# Designing a minibinder against a DUF1214 protein

The target was a DUF1214 domain-containing protein from an unclassified Pseudomonas.

Target sequence, possibly a single domain: MAWRYIYANDPVEAVYPMALHDAQGQLLDGSNTYRLHFAAGQLPPVDAFWSLTLYDGKTQLLVANPLSRYALGDRSPDLHYDTDGGLTLTLAKTAPTQTPQSNWLPTPEGPFNLLLRLYLPQQWALDGSYQLPTIEAVNGEG

Starting minibinder: SAADRQISYLEMYRKGRISREQAKQRIKAVVRKHGPHIAAVLAELLPDEQRDFLSIMAEVLAEQ

Modelled complex:
């Protein structure tokens, strides 16, 4: 399982799935480019908003980058959604050339972690029905 | 985290689930125990949400 929930407060207020591994069980590392994919109908189920933040795995700090982009979420401007309503984000250390840069979340050179924040999560995020996004390493630039 | 709890309480107020006074008291409790973490909270908020939060936070800090 790529994701692990962190429960620091009442879950009806927020939940924080965290990912350290890709779908193949390998640690997330900026040596790879990744495609993070929310299936159609499986965007994070929230009454408020959600955000995905990326942290350097060595320092646990935000990763400096040319865009000053540290998170992407349902309130990010200009996200490109899939035609079926899903969403695909690119996690890469350098700007992608084949996918929208609005969907790019920069990684460090080395290991990194992801934290998905769901503010005011709906019931099915809490009961195990929600399908967390998949994280797949990709060949070449995403 | 302490910032995330404050965000959730603000959003509960903005959605009409709790009153402004209830949100203020919950945020005050977090601030007393963990500190205000204002920059971290603002980083997640839209401008109109930031205004609401700062209005509440000003009262929280004045009532310390």
């Amino acid at each position: 399982m790529a994701w692990r929930y962190i429960y620091a407060n009442d879950p009806v207020e927020a939940v924080y799935p965290m990912a350290l591994h890709d779908a193949q069980g390998q640690l997330l590392d900026g040596s790879n480019t990744y495609r993070l994919h929310f299936a159609a109908g499986q965007l994070p189920p929230v009454d408020a908003f959600w955000s995905l933040t990326l942290y350097d795995g060595k320092t646990q700090l935000l990763v400096a980058n040319p865009l000053s982009r540290y998170a992407l979420g349902d309130r990010s401007p200009d996200l490109h959604y899939d035609t079926d309503g899903g969403l695909t984000l690119t996690l890469a250390k350098t700007a992608p050339t084949q996918t929208p840069q609005s969907n790019w979340l920069p990684t460090p050179e080395g290991p990194f972690n992801l934290l998905l924040r769901l503010y005011l999560p709906q019931q099915w995020a809490l009961d195990g029905s929600y399908q967390l996004p998949t994280i797949e390493a990709v060949n070449g630039e995403g | 985290s302490a910032a995330d709890r404050q965000i959730s309480y603000l959003e509960m107020y903005r959605k009409g689930r709790i009153s402004r006074e209830q949100a203020k008291q919950r945020i005050k409790a977090v601030v007393r125990k963990h500190g205000p973490h204002i920059a971290a909270v603002l980083a997640e908020l839209l401008p109109d949400e930031q205004r609401d939060f700062l209005s509440i936070m000003a009262e929280v800090l004045a009532e310390q």

All structures and binding outcomes here came from computation, and none was measured in an experiment.

## The binder's first helix and its loops

The first variant combined S8N with R17E and ranked far worse than its parent, the starting design. The binder's S8 had hydrogen-bonded to the backbone of target E13, and its R17 had formed a salt bridge with target D47. The variant could not be placed reliably on the target. Putting an acid opposite D47 may have turned attraction into repulsion, though S8N could also have contributed.

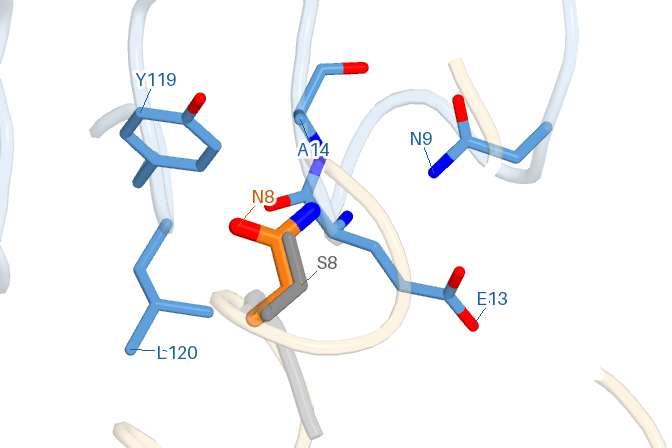
S8N, laid onto the parent's pose near target E13 and Y119, with the old side chain gray, the new one orange and target residues blue. These views use one predicted model apiece and draw its polar contacts as dashes; the text goes by what most predictions agree on, which may be fewer bonds.

S8T, E11M and L46Y together were superior by the score, and this variant became the parent. In the first helix, T8 still touched target E13 but lacked the hydrogen bond. M11 lay against target A48, F49 and L120, as the glutamate had, and that nonpolar patch probably suited methionine better. In a binder loop, Y46 took over the leucine's contact with target R75, offering a ring of the kind that often pairs with arginine. The binder's R17 also reached target L120 and its R26 paired with target E13, so the credit could not be assigned to one substitution.

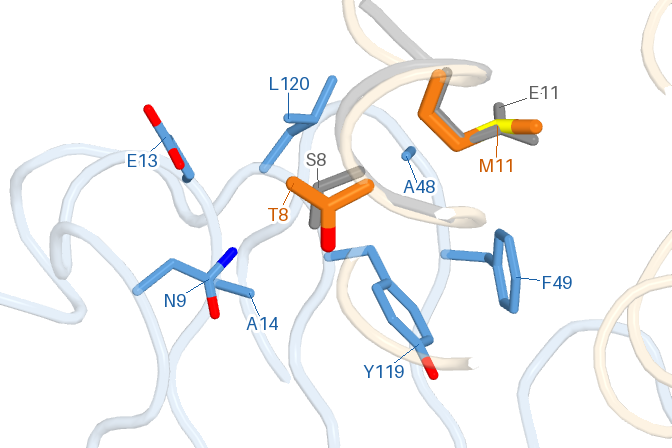
E11M and S8T, with target E13, A48, F49 and L120.

## Around the target's F49 and Y119

With R5E, R26K and E44M, the ranking hardly moved, and the parent was kept. M44, in the third helix, retained the glutamate's contact with target F49 and its backbone hydrogen bond to target R75, and added a contact with target Y119. However, K26 lost the salt bridge to target E13, while E5 only grazed target N9. Gains and losses may have cancelled.

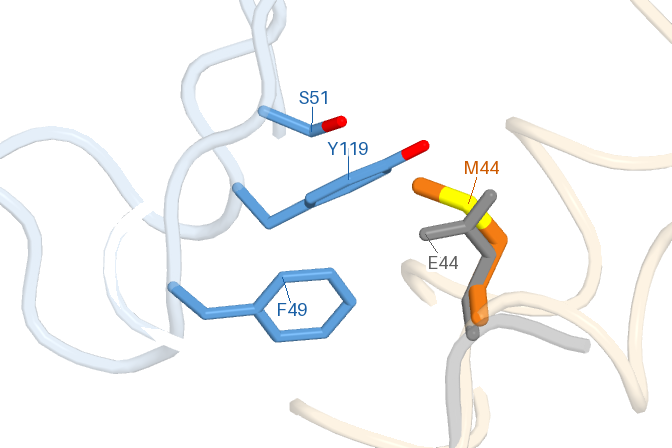
E44M, with target F49, S51 and Y119.

E44M returned alongside R5Q and A29E, and this combination was predicted to boost binding, making it the new parent. M44 again lay against both target rings, a plausible setting for a flexible nonpolar side chain. Q5 rested against target N9, which the arginine had only brushed, while position 29 had no lasting target contact before or after. Since E44M had also appeared in an unimproved variant, its partners evidently mattered.

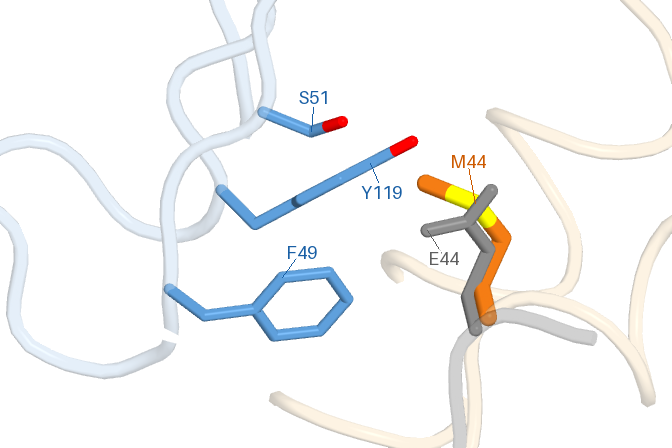
E44M beside target F49, S51 and Y119.

Y9F with L45F ranked worse. Position 9 of the binder still only skimmed target E13, and the loop residue F45 added a faint touch of target F49 to its faint touch of R75. Meanwhile, the binder's M44 lost target Y119, suggesting that a bulky neighbor might have disturbed its fit.

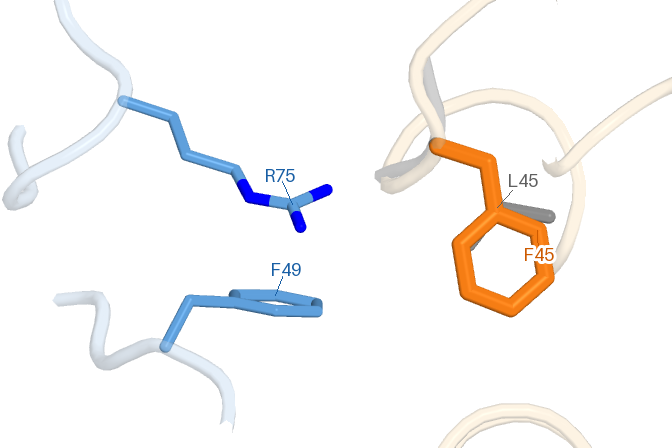
L45F, with target F49 and R75.

A variant carrying R17M, L45V and Y46P was far inferior by the score, and its position on the target was uncertain. Methionine could not reproduce R17's salt bridge with target D47. Proline removed the ring that had met target R75 and may have reshaped the loop, where L45 had been only a marginal contact.

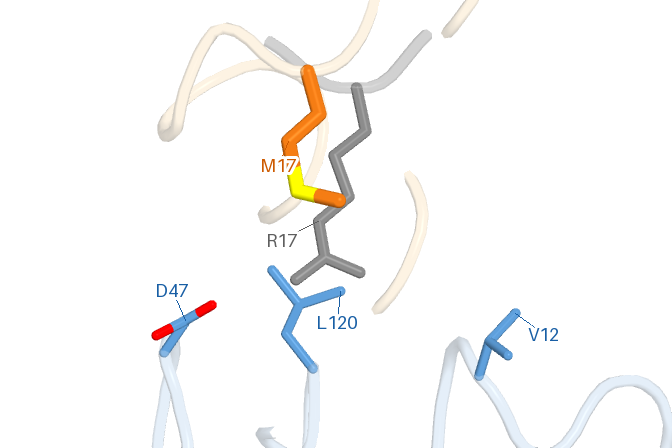
R17M, with target V12, D47 and L120.

## Along the binder's first helix

D4F and T8V were predicted to diminish binding greatly. The binder's D4 had touched target Y16, formed a salt bridge with R117 and hydrogen-bonded to Y119. F4 lay against target F49 and Y119 but could make neither polar bond. Although V8 added Y119 to its contact with target E13, the pose shifted: binder I7 lost Y119, and binder M11 lost F49 and L120. The new nonpolar contacts apparently did not replace the old arrangement.

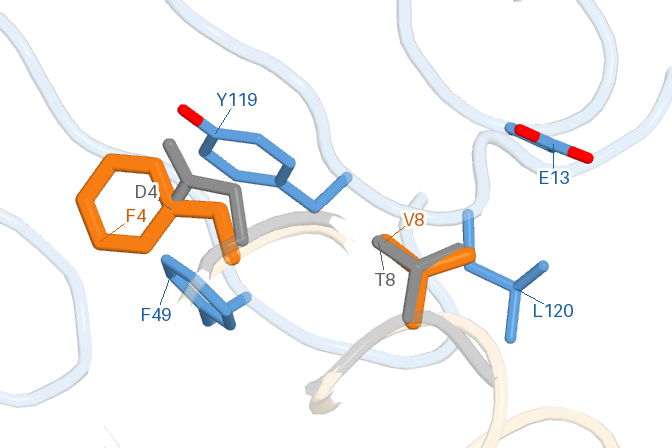
D4F and T8V near target E13, F49 and Y119, with the old binder laid onto the new pose.

The combination of Y9F, M12F and R26H ranked worse than the parent. Both new phenylalanines reached target V12, and F12 pressed against target L120, which the methionine had merely grazed. The binder's R17 lost its own contact with L120, perhaps crowded out by the ring. Position 26 was already out of steady contact in this parent and remained so.

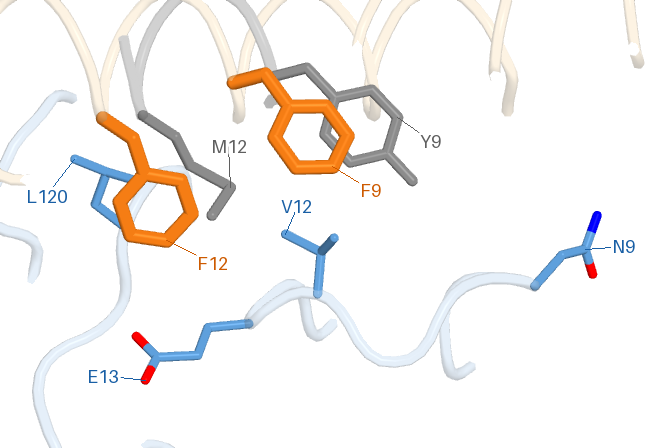
M12F and Y9F, with target V12, E13 and L120.

I7L, Y9W and L45Y produced a much inferior score and no trustworthy pose. The binder's I7 had sat against target F49 and Y119, where even leucine's different branching might have spoiled the fit. The other substitutions put large rings at positions that had scarcely touched the target, so the cause stayed unclear.

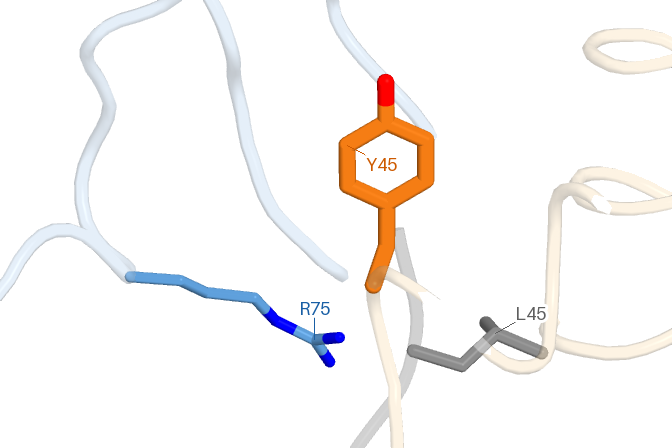
L45Y near target R75, with the variant laid onto the parent's pose.

Pairing M12L with Y46F ranked far worse. L12 made fuller contact with the target, at E13 and L120, and F46 still met target R75. The contacts did not explain the drop, and the loss of the tyrosine hydroxyl was only one candidate.

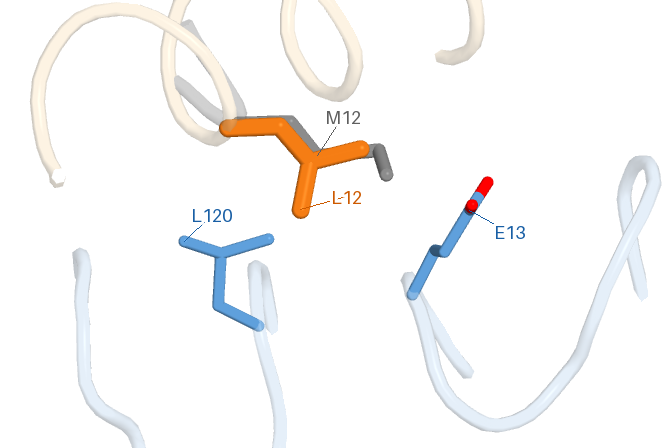
M12L, with target E13 and L120.

Q5E, T8S and V30T were together inferior by the score. S8 regained the hydrogen bond to the backbone of target E13, and position 30, in the second helix, stayed clear of the target. E5 only brushed target N9 and Y16, where glutamine had rested against N9. An extra negative charge may have been unwelcome near the target's acidic D10 and E13.

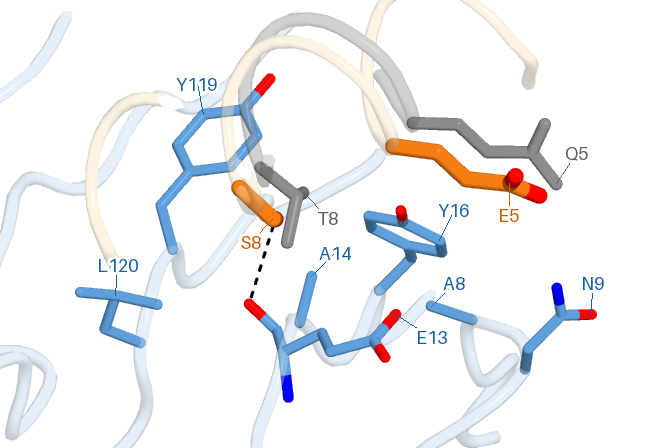
T8S and Q5E, with target N9, E13 and Y16.

For M11E, M12Q and Y46L, the prediction was sharply diminished binding, without a dependable pose. This variant returned a charge to the nonpolar patch of target A48, F49 and L120, removed the ring beside target R75, and made the peripheral position 12 polar. The starting design had tolerated both E11 and L46, so their effect probably depended on the surrounding substitutions.

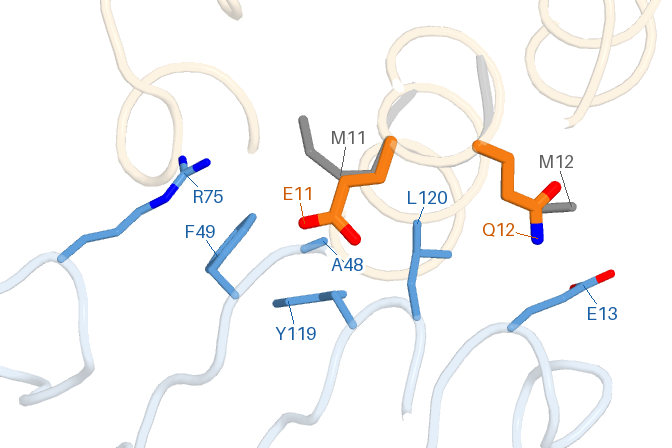
M11E and M12Q, laid onto the parent's pose near target A48, F49 and L120.

T8S with R51K left the score about level, and the parent stayed. Serine again hydrogen-bonded to the backbone of target E13, while position 51, in the fourth helix, made no steady target contact either way. That bond seemed to bring little, and T8S looked less likely to have caused the earlier decline with Q5E and V30T.

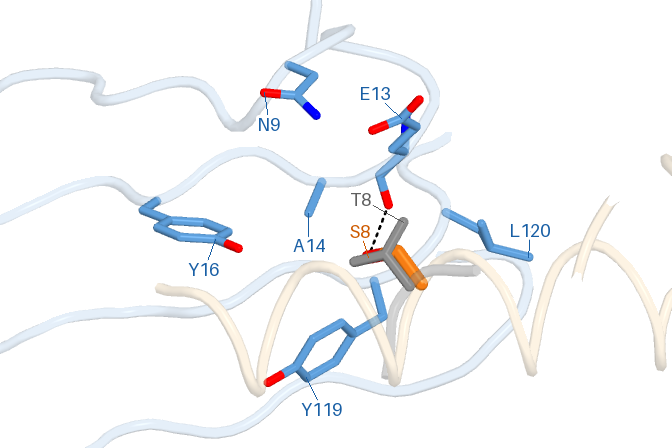
T8S, with target N9, E13 and Y119.

## Away from the target

V30T and L61K ranked better and were carried forward as the new parent. Neither position, in the second and fourth helices respectively, held a target contact before or after. Both became more polar, which might have affected the binder's own fold, but the interface offered no explanation.

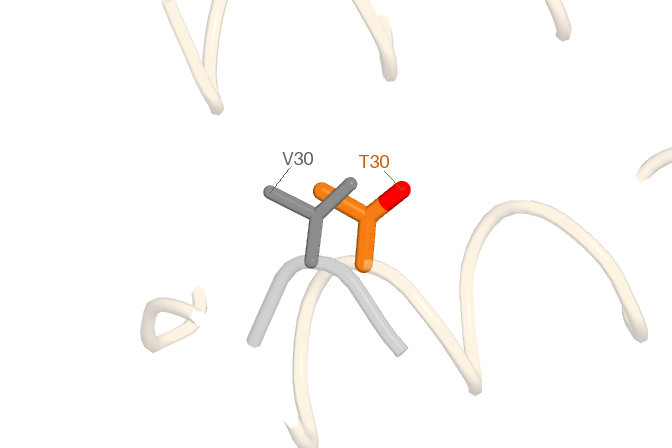
V30T, with no target residue close enough to be drawn.

## The target's charged residues

K15F and E49N were predicted to diminish binding severely, and no convincing pose emerged. The binder's K15 had hydrogen-bonded to the backbone of target D47 and leaned on target L120, while its E49 had formed a salt bridge with target R75. Phenylalanine lacked the side-chain donor and asparagine lacked the charge, so either loss could have been responsible.

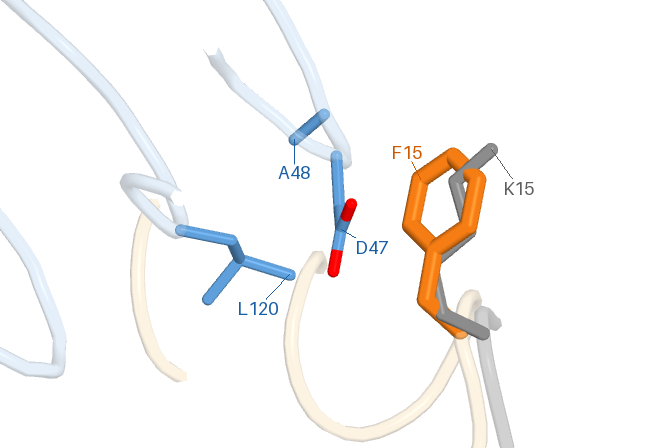
K15F, with target D47, A48 and L120.

S1A with D4N ranked worse. The binder's first residue remained out of contact. N4 kept the hydrogen bond to target Y119 and still touched R117, but lost the salt bridge and the contact with Y16. Binder M44 also lost Y119, and new contacts around target V12 and E13 did not compensate. Because asparagine resembles aspartate in shape, the result suggested that the charge mattered.

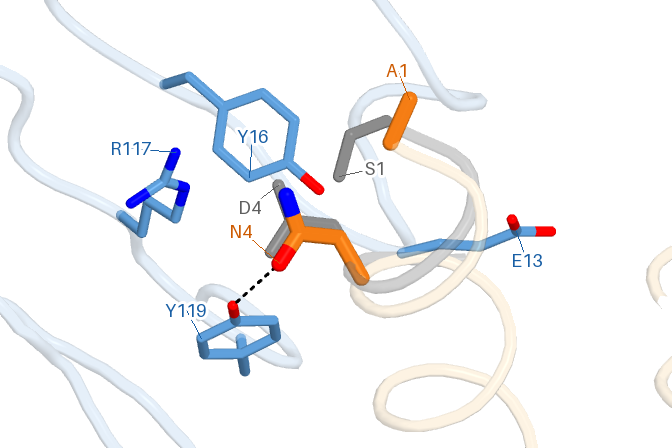
D4N and S1A, with target Y16, R117 and Y119.

D4S, R26E and L45I were far inferior by the score and left the binder's placement unresolved. Serine was shorter than D4 and had no charge to pair with target R117. Positions 26 and 45 had made little or no target contact, so suspicion fell mainly on D4S, although it was not isolated.

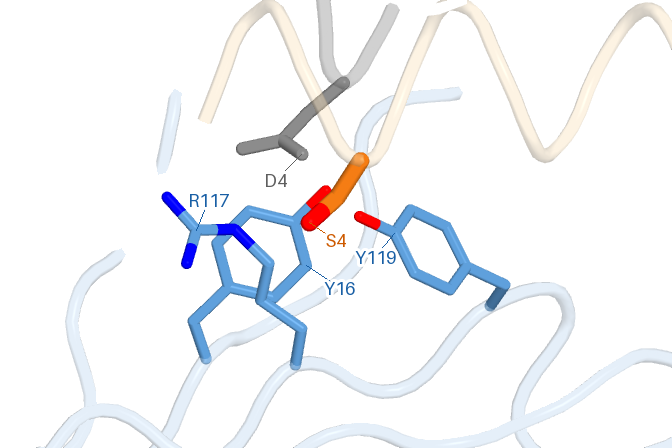
D4S, laid onto the parent's pose near target Y16, R117 and Y119.

## What the target wants

The best design was the variant that added V30T and L61K while inheriting R5Q, S8T, E11M, A29E, E44M and L46Y. It ranked far better than the start, with a confidently predicted interface.

Its sequence: SAADQQITYLMMYRKGRISREQAKQRIKETVRKHGPHIAAVLAMLYPDEQRDFLSIMAEVKAEQ

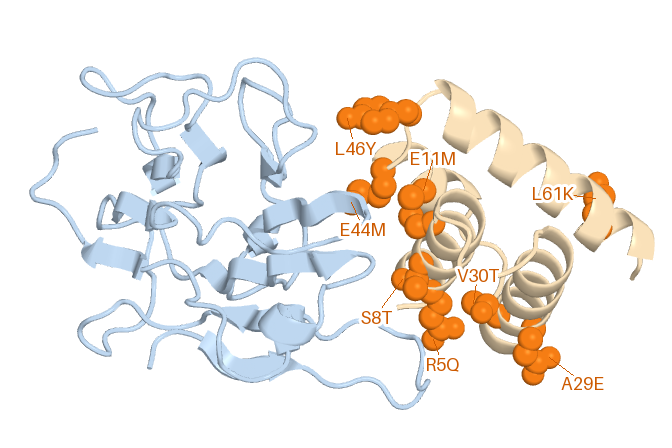
The final complex, with the target pale blue, the binder pale orange and side chains that differ from the start as orange spheres.

The predictions favored a nonpolar center of binder I7, M11 and M44, covering the target's A48, F49, Y119 and L120. Around it, they favored an aspartate at binder position 4 for target R117 and Y119, with K15 and R17 reaching the backbone and charge of target D47. Target R75 was met by the binder's Y46 ring, E49 acid and M44 backbone.

The predictions argued against removing those charged partners, with position 4 the clearest case. Variants with new rings at binder positions 9, 12 or 45 also ranked worse, and those with an acid at position 5 never improved. Because substitutions always came in groups, these preferences remained inferences, but extra contact alone did not earn a better rank.